# Substitutions in a minibinder against a GCN5-related N-acetyltransferase

A tryptophan, its broad indole ring carried on a loop, marked the site considered here on a GCN5-related N-acetyltransferase from Desulfovibrionaceae. The site also included strands bearing aromatic and acidic side chains, a phenylalanine on another loop, and a helix rich in aspartate and methionine. All structures and effects on binding described here were computed, and none was measured.

Target sequence: MDMIINEEIRPCDVREIHIISGVAPADVENILNMAAASGLFSSDAMMSAEDMAWDSAYGDGSETHTFLQATVNESGTEKTVGFICYGRIPHWTETYELYGIAVDPEFQRLGIGSALISEMKRQVTAGTGKRIFLETGASRAYENARLFYEANEFQLENRFHKHFVPSDGGIVYRLILESQESDLQYQ

Starting design, a minibinder of 69 residues: MREERRREAERELEELLRYFDELREEYPGSAAVPVELNRSIRFFLYRARREGVDLDDPPAVRRYLRRFL

The two are predicted to dock like this:
Amino acid sequence: MDMIINEEIRPCDVREIHIISGVAPADVENILNMAAASGLFSSDAMMSAEDMAWDSAYGDGSETHTFLQATVNESGTEKTVGFICYGRIPHWTETYELYGIAVDPEFQRLGIGSALISEMKRQVTAGTGKRIFLETGASRAYENARLFYEANEFQLENRFHKHFVPSDGGIVYRLILESQESDLQYQ
Amino acid sequence: MREERRREAERELEELLRYFDELREEYPGSAAVPVELNRSIRFFLYRARREGVDLDDPPAVRRYLRRFL
């Protein structure tokens, strides 16, 4: 598993990223470790992520959030190297929120974060969602996260109520999805 | 003591909801306001549980949800 540590681009099968839905109980600790290692989850966000991860691991399908895990094959073993958690905003149709995303630091620069975003977009579109929002920080610590979201077509939506907070005013981004159900179909 | 903590938490939740109602009036049509509200309610309820205040199904949240159903 440490062969990717040297950050060299690997053969195609190492970069073949698989996205799976859900969380097994054995996955929860690794998911939370990745979130913590990112340095971008506040104490409240970490506790919320823990609640949501355990709800997914032991849930009966009634939970309103979705976890996706990114896996890569390393020497015949599938390893989880990233996650994304998102959900529909209660009582606001067609609108979703990205609750959190993190990638194992040793697997950065392999397109894993973008693959997670792409699968979320596909699933939200399939569920007739039209927009996805997220909130990130305004401080320098969040600069790379902001660039990542912008590279994935998220656009600044509003910062009015976090902008007035001196140190960490929240930044809200929005992604507008194009409908796939209205594609032209021959007769 | 516990009852007093619960009543104080409920008042804080009501103040939070009033704040977001004011934001909705100040920024009509903004999609960012309900996004931030959704996050703020989640974090508030979680912090209350950490402090030993169980706010399962508080009246203020039920009243709020009915406005959007």
């Amino acid at each position: 598993m440490d062969m990717i540590i040297n950050e060299e681009i690997r053969p195609c099968d190492v970069r073949e990223i698989h996205i799976i839905s859900g969380v097994a109980p054995a996955d929860v600790e690794n998911i939370l470790n990745m979130a913590a290692a990112s340095g971008l989850f506040s104490s409240d966000a970490m506790m919320s992520a823990e609640d949501m991860a355990w709800d997914s691991a032991y849930g009966d399908g009634s939970e309103t959030h979705t976890f996706l895990q990114a896996t890569v094959n390393e020497s015949g073993t599938e390893k989880t190297v990233g996650f994304i958690c998102y959900g529909r905003i209660p009582h606001w149709t067609e609108t979703y929120e990205l609750y959190g995303i993190a990638v194992d630091p040793e697997f950065q620069r392999l397109g894993i974060g973008s693959a997670l975003i792409s699968e979320m977009k596909r699933q939200v579109t399939a569920g007739t969602g039209k927009r996805i929002f997220l909130e990130t920080g305004a401080s320098r610590a969040y600069e790379n996260a902001r660039l990542f979201y912008e590279a994935n077509e998220f656009q600044l939506e509003n910062r009015f109520h976090k902008h007035f907070v001196p140190s960490d005013g929240g930044i809200v981004y929005r992604l507008i999805l194009e409908s796939q159900e209205s594609d032209l179909q021959y007769q | 003591m516990r009852e007093e903590r619960r009543r104080e938490a409920e008042r804080e939740l009501e103040e939070l909801l009033r704040y977001f109602d004011e934001l909705r009036e100040e920024y009509p049509g903004s999609a960012a306001v309900p996004v931030e509200l959704n996050r703020s309610i989640r974090f508030f309820l979680y912090r209350a549980r950490r402090e030993g205040v169980d706010l399962d199904d508080p009246p203020a949240v039920r009243r709020y949800l009915r406005r959007f159903l």

In the starting model, the second of the binder's three helices supplied most of the interface. Its early residues lay against target W92, F133 and F160, its middle paired arginines with target E97 and E135, and its far end met the target helix around D44 and M47. Each round applied a substitution to the best design so far.

## Round 1: V33E

With V33E, the binder was predicted to bind more weakly than the starting design. Binder V33, early in helix 2, had rested against target F160, whereas the variant could not be placed reliably on the target. Glutamate probably suited this spot poorly because an aromatic face offers a carboxylate little in return for the water it loses. Valine was retained.

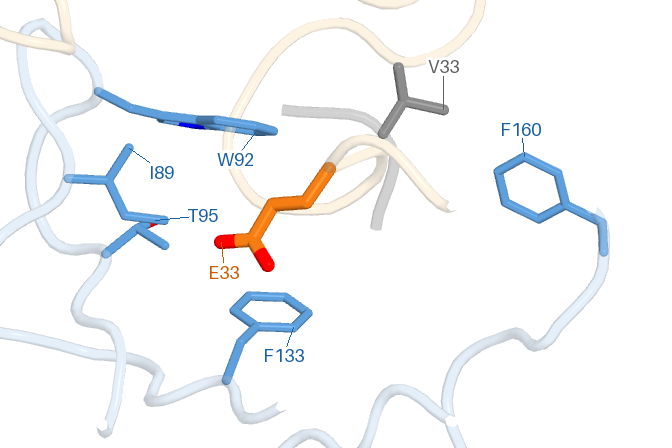
V33E is overlaid on the earlier pose, with the old side chain in gray, the new one in orange, and target residues including W92, F133 and F160 in blue. Each close-up shows one of several predicted models, with close polar atoms joined by dashes; the text goes by what most predictions agree on, which may be fewer bonds.

## Round 2: F68L

F68L weakened predicted binding relative to the starting design. Binder F68, in helix 3, had no persistent contact with the target, yet the leucine variant lacked a dependable binding position. The contacts did not explain this result, although the ring may have helped hold the binder's own helices together. The substitution was dropped.

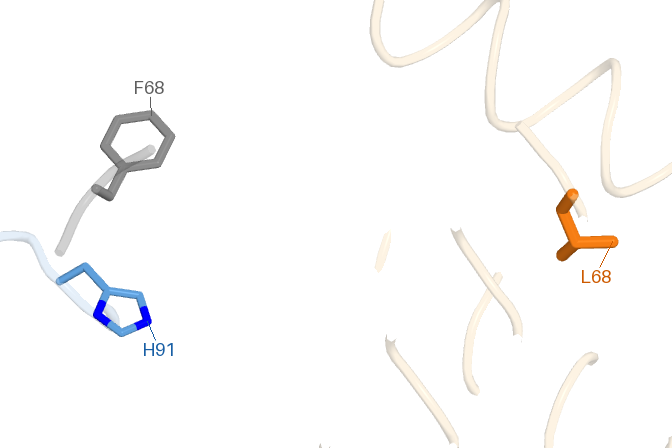
F68L is superimposed on the earlier pose, with target H91 drawn.

## Round 3: V35H

The V35H variant was predicted to bind worse than the starting design. Binder V35, in helix 2, had made a nonpolar contact with F133 on a target strand, and with histidine no clear arrangement of the complex emerged. The larger, more polar imidazole may have fitted badly where a compact hydrocarbon had sat. V35 stayed.

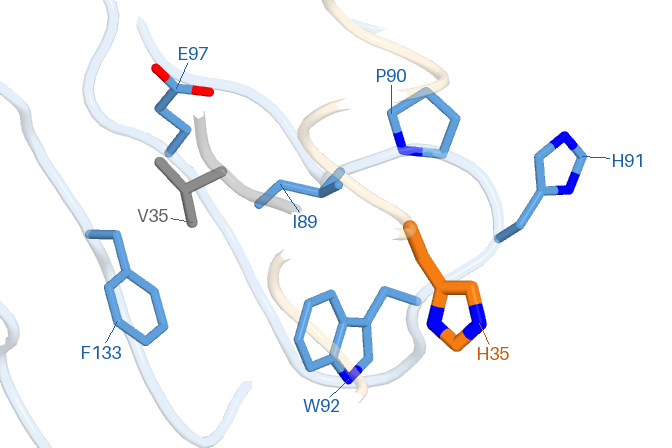
V35H is laid onto the earlier pose among target I89, W92, E97 and F133.

## Round 4: R47V

Predicted binding was weaker after R47V. Binder R47, late in helix 2, had formed a salt bridge with target D44, and the variant's placement was uncertain. Valine lacks arginine's charge and reach and is also less favorable in a helix, so either shortcoming could have contributed. The starting design remained the best so far.

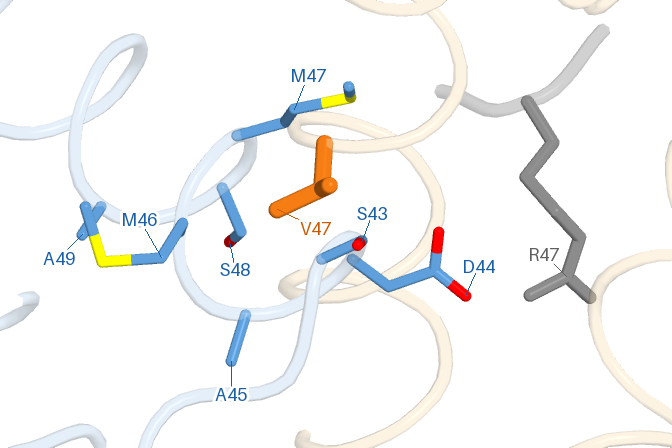
R47V is overlaid on the earlier pose beside target D44, M47 and S48.

## Round 5: P34L

With P34L, the binder was predicted to bind more tightly than the starting design. Binder P34, early in helix 2, had lain against target W92, and leucine kept that partner while the binder shifted on the target.

Leucine may have covered the indole more effectively. It also has the backbone amide hydrogen that proline lacks, which could have changed how the helix began. The contacts did not distinguish these explanations. P34L was carried forward, and its shifted pose became the reference.

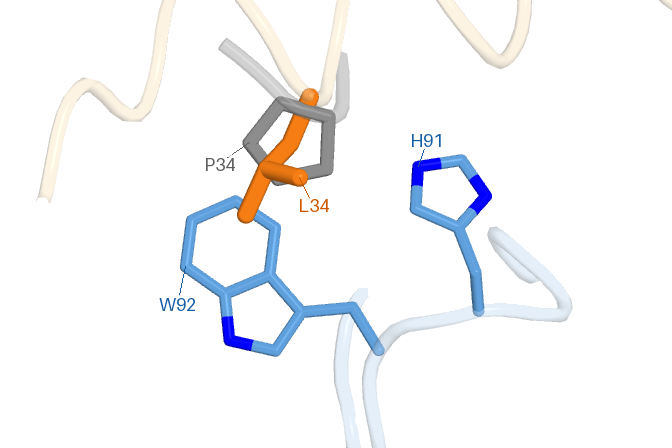
P34L is shown with target H91 and W92.

## Round 6: R39V

Adding R39V to the P34L design made predicted binding weaker. From the middle of helix 2, binder R39 had formed salt bridges with target E135 and D168. The valine variant had no well-defined pose, plausibly because a short, neutral side chain left those acids without a positive partner. Arginine was kept.

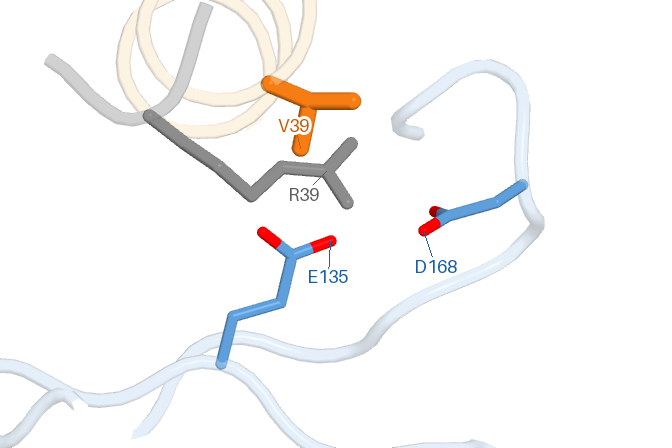
R39V is superimposed on the earlier pose near target E135 and D168.

## Round 7: V35Y

The V35Y variant was predicted to bind far worse than the P34L design. Binder V35 had still rested on target F133 after the shift, but tyrosine left the complex unresolved. Although aromatic rings can pack well together, they need room to do so. Taken with histidine, this result suggested that the position tolerated added bulk or polarity poorly. V35Y was discarded.

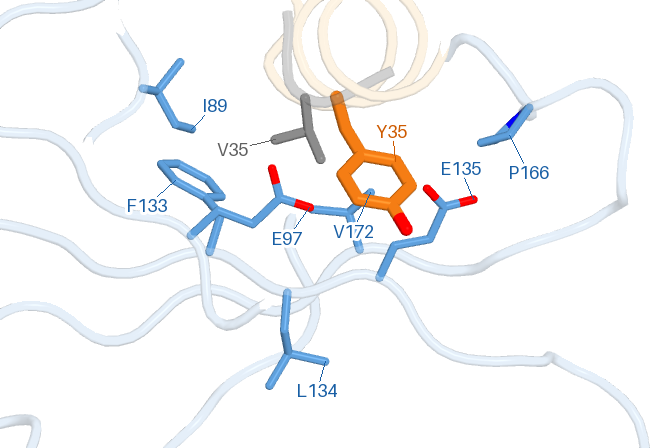
V35Y is laid onto the earlier pose among target E97, F133, E135 and V172.

## Round 8: R47V

R47V, now made in the P34L design, gave much weaker predicted binding. In this background binder R47 had only grazed target D44 and M47, yet the variant could not be docked with any certainty.

Such light contacts did not account for so large a loss. Because valine fared poorly in both backgrounds, longer-range attraction to the acidic target helix, or support for binder helix 2, may have mattered beyond any particular salt bridge. R47 remained.

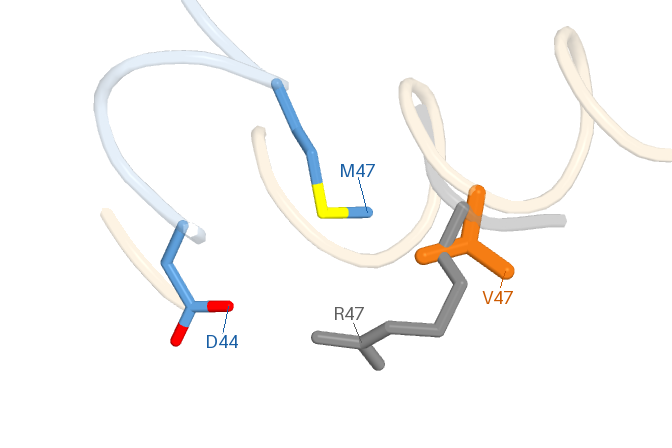
R47V is shown beside target D44 and M47.

## Round 9: Y46R

With Y46R, the binder was predicted to bind far more weakly than the P34L design. Binder Y46, in helix 2, had lain against target D51 and M52 and formed a hydrogen bond with target D55. No trustworthy pose was found with arginine.

A positive charge might seem well matched to those aspartates. Tyrosine, however, combines a flat packing surface with a firmly positioned hydroxyl, and flexible arginine apparently could not replace that combination. Tyrosine was retained.

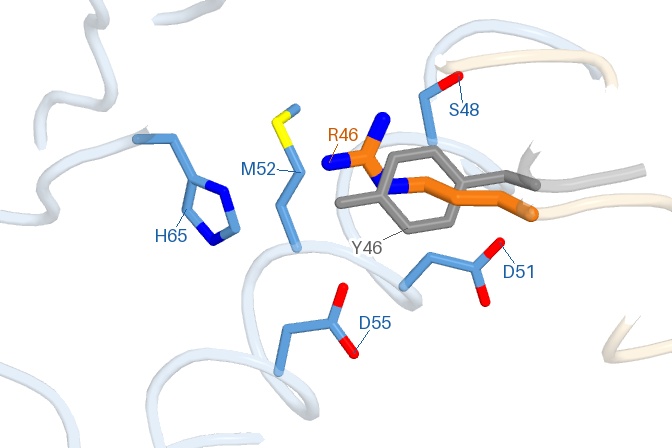
Y46R is shown with target S48, D51, M52, D55 and H65.

## Round 10: R42L

Predicted binding was far weaker when R42L was added to the P34L design. Binder R42, midway along helix 2, had hydrogen-bonded to target S48 and leaned on target Y99. The leucine variant settled into no convincing position. Leucine can pack against a ring, but its side chain cannot donate hydrogen bonds, so arginine's long reach and charged tip were probably important here. The substitution was not kept.

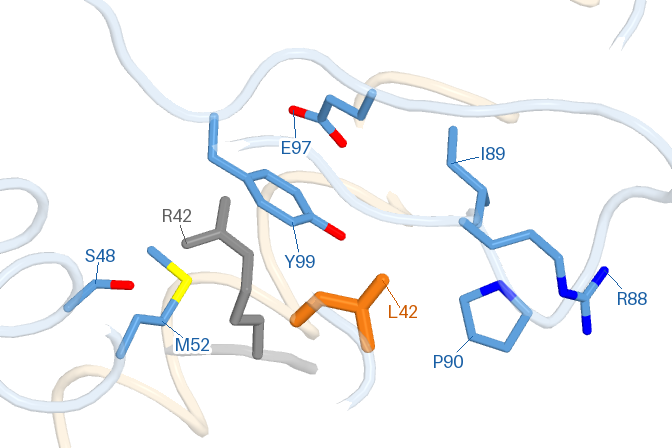
R42L is overlaid on the earlier pose near target S48, E97 and Y99.

## Round 11: V35E

V35E produced a variant predicted to bind much worse than the P34L design. The contact between binder V35 and target F133 gave way to an uncertain pose. Burying a carboxylate against that ring, with target E97 nearby, was probably costly.

Histidine, tyrosine and glutamate are all both larger and more polar than valine, so their shared losses could not separate size from polarity. The P34L design remained the best so far.

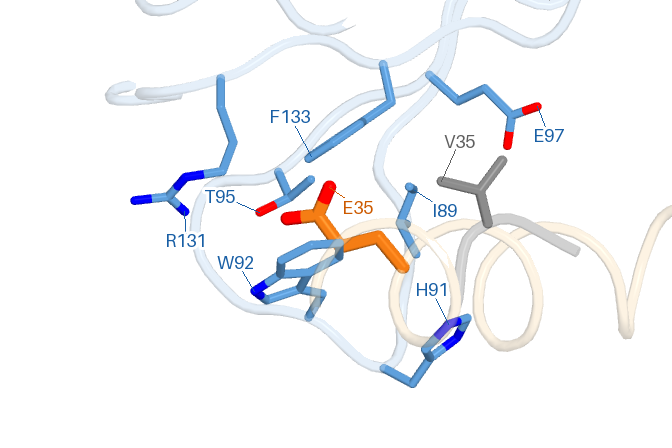
V35E is superimposed on the earlier pose among target W92, E97, R131 and F133.

## Round 12: S40R

With S40R, the binder was predicted to bind far more tightly than the P34L design. Neither serine nor arginine at this helix 2 position made a lasting contact with the target, and the interface changed elsewhere. Binder Y27 gained a hydrogen bond to the backbone of target H161, binder V35 came against target W92, and binder E36 met target F160. Meanwhile, binder R39 lost its salt bridge to target E135.

The benefit therefore appeared to be indirect. Arginine favors a helix more than serine does and may have steadied helix 2, while its charge may have added attraction to an acidic site. S40R was carried forward alongside P34L.

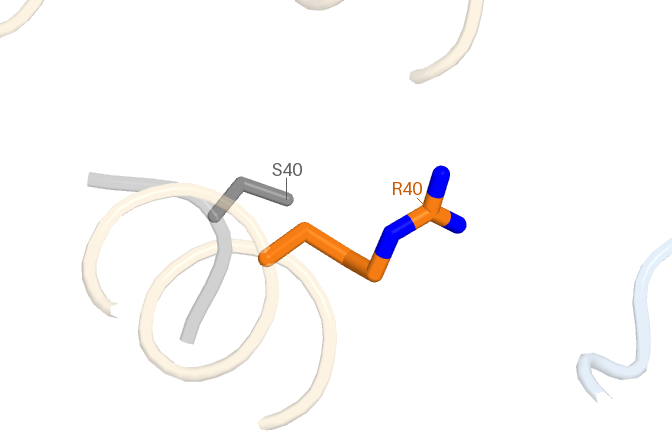
S40R is shown on the binder, with no target residue near enough to be drawn.

## Round 13: F68M

F68M weakened predicted binding relative to the P34L/S40R design. Like the phenylalanine it replaced, binder M68 did not engage the target consistently. Binder Y27, however, lost its packing against target F160 and its hydrogen bond to the backbone of target H161, meeting target K162 and H163 instead. Binder E26 left target F164, and binder A31 gained contact with target E157.

Both leucine and methionine had now fared worse than F68, suggesting that its ring helped shape the binder and so position other residues. Phenylalanine stayed.

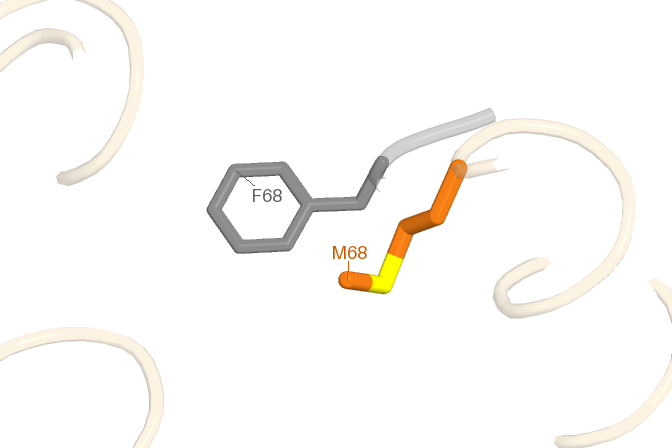
F68M is shown with the old binder laid onto the new pose and no target residue close enough to draw.

## Round 14: F43N

The F43N variant was predicted to bind worse than the P34L/S40R design. Binder F43, in helix 2, had spread across target D44, A45 and S48, whereas asparagine formed a hydrogen bond to S48 and the binder moved. Binder Y27, A31 and V33 picked up contacts with target H163, E157 and F164, respectively. Binder E26 and A32 parted from target F164 and N158, and the bond from binder Y27 to the target H161 backbone disappeared.

The new polar contact apparently did not repay the loss of a broad packing surface and the accompanying rearrangement. F43 was retained.

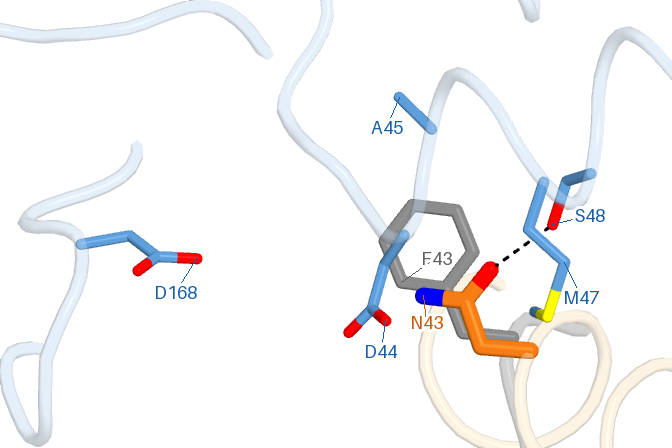
F43N is shown with target D44, A45, M47, S48 and D168.

## Round 15: Y27T

Predicted binding was far weaker with Y27T than for the P34L/S40R design. Binder Y27, in the loop after helix 1, had nestled against target N158 and F160 while hydrogen-bonding to the backbone of target H161. The threonine variant yielded no reliable model of the complex. Threonine keeps a hydroxyl, but probably lacked the reach and ring surface needed to engage this target loop. The substitution was rejected.

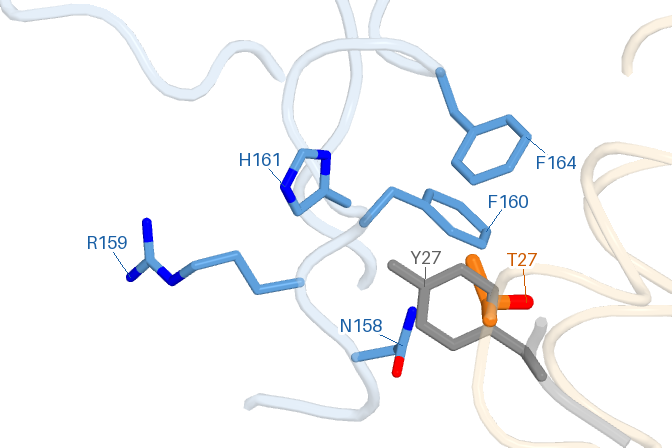
Y27T is overlaid on the earlier pose beside target N158, F160, H161 and F164.

## The resulting design

The best design overall carried P34L and S40R. It was predicted to bind far more tightly than the starting design, and its interface was modelled with confidence.

Final sequence: MREERRREAERELEELLRYFDELREEYPGSAAVLVELNRRIRFFLYRARREGVDLDDPPAVRRYLRRFL

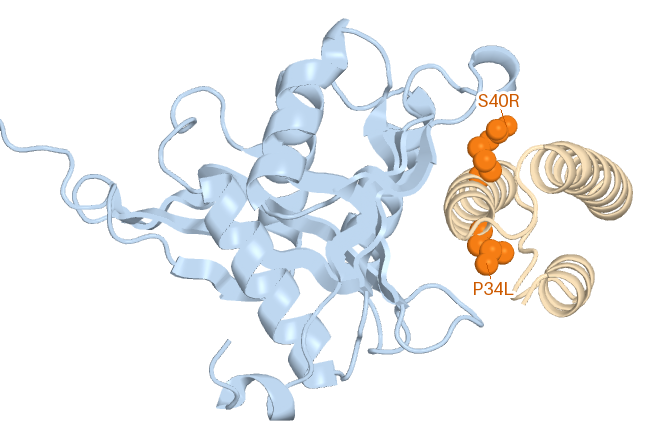
The whole final complex is shown with the target in pale blue, the binder in pale orange, and the side chains introduced by P34L and S40R as orange spheres.

## What the predictions favored for this target

The predictions favored a binder helix that was nonpolar where it met the target's aromatic residues. Binder V33 lay against target F160, L34 against target W92, and compact V35 against target W92, F133 and V172. Glutamate at binder position 33, and larger, more polar side chains at 35, were changes to avoid.

Farther along, the favored helix mixed arginines with aromatic rings. Binder R39, R42 and R47 paired with target D168, E97 and D44 in the final model, and shorter nonpolar replacements weakened predicted binding. Binder F43 and Y46 covered the target's acidic helix, where asparagine and arginine, respectively, were poorer choices. Outside helix 2, binder position 27 favored tyrosine over threonine, with a ring for packing against target F160 and enough reach for the target H161 backbone.

Positions without steady target contacts mattered as well. The predictions preferred arginine to serine at binder position 40 and phenylalanine to leucine or methionine at 68, possibly because these residues supported the shape that presented the interface.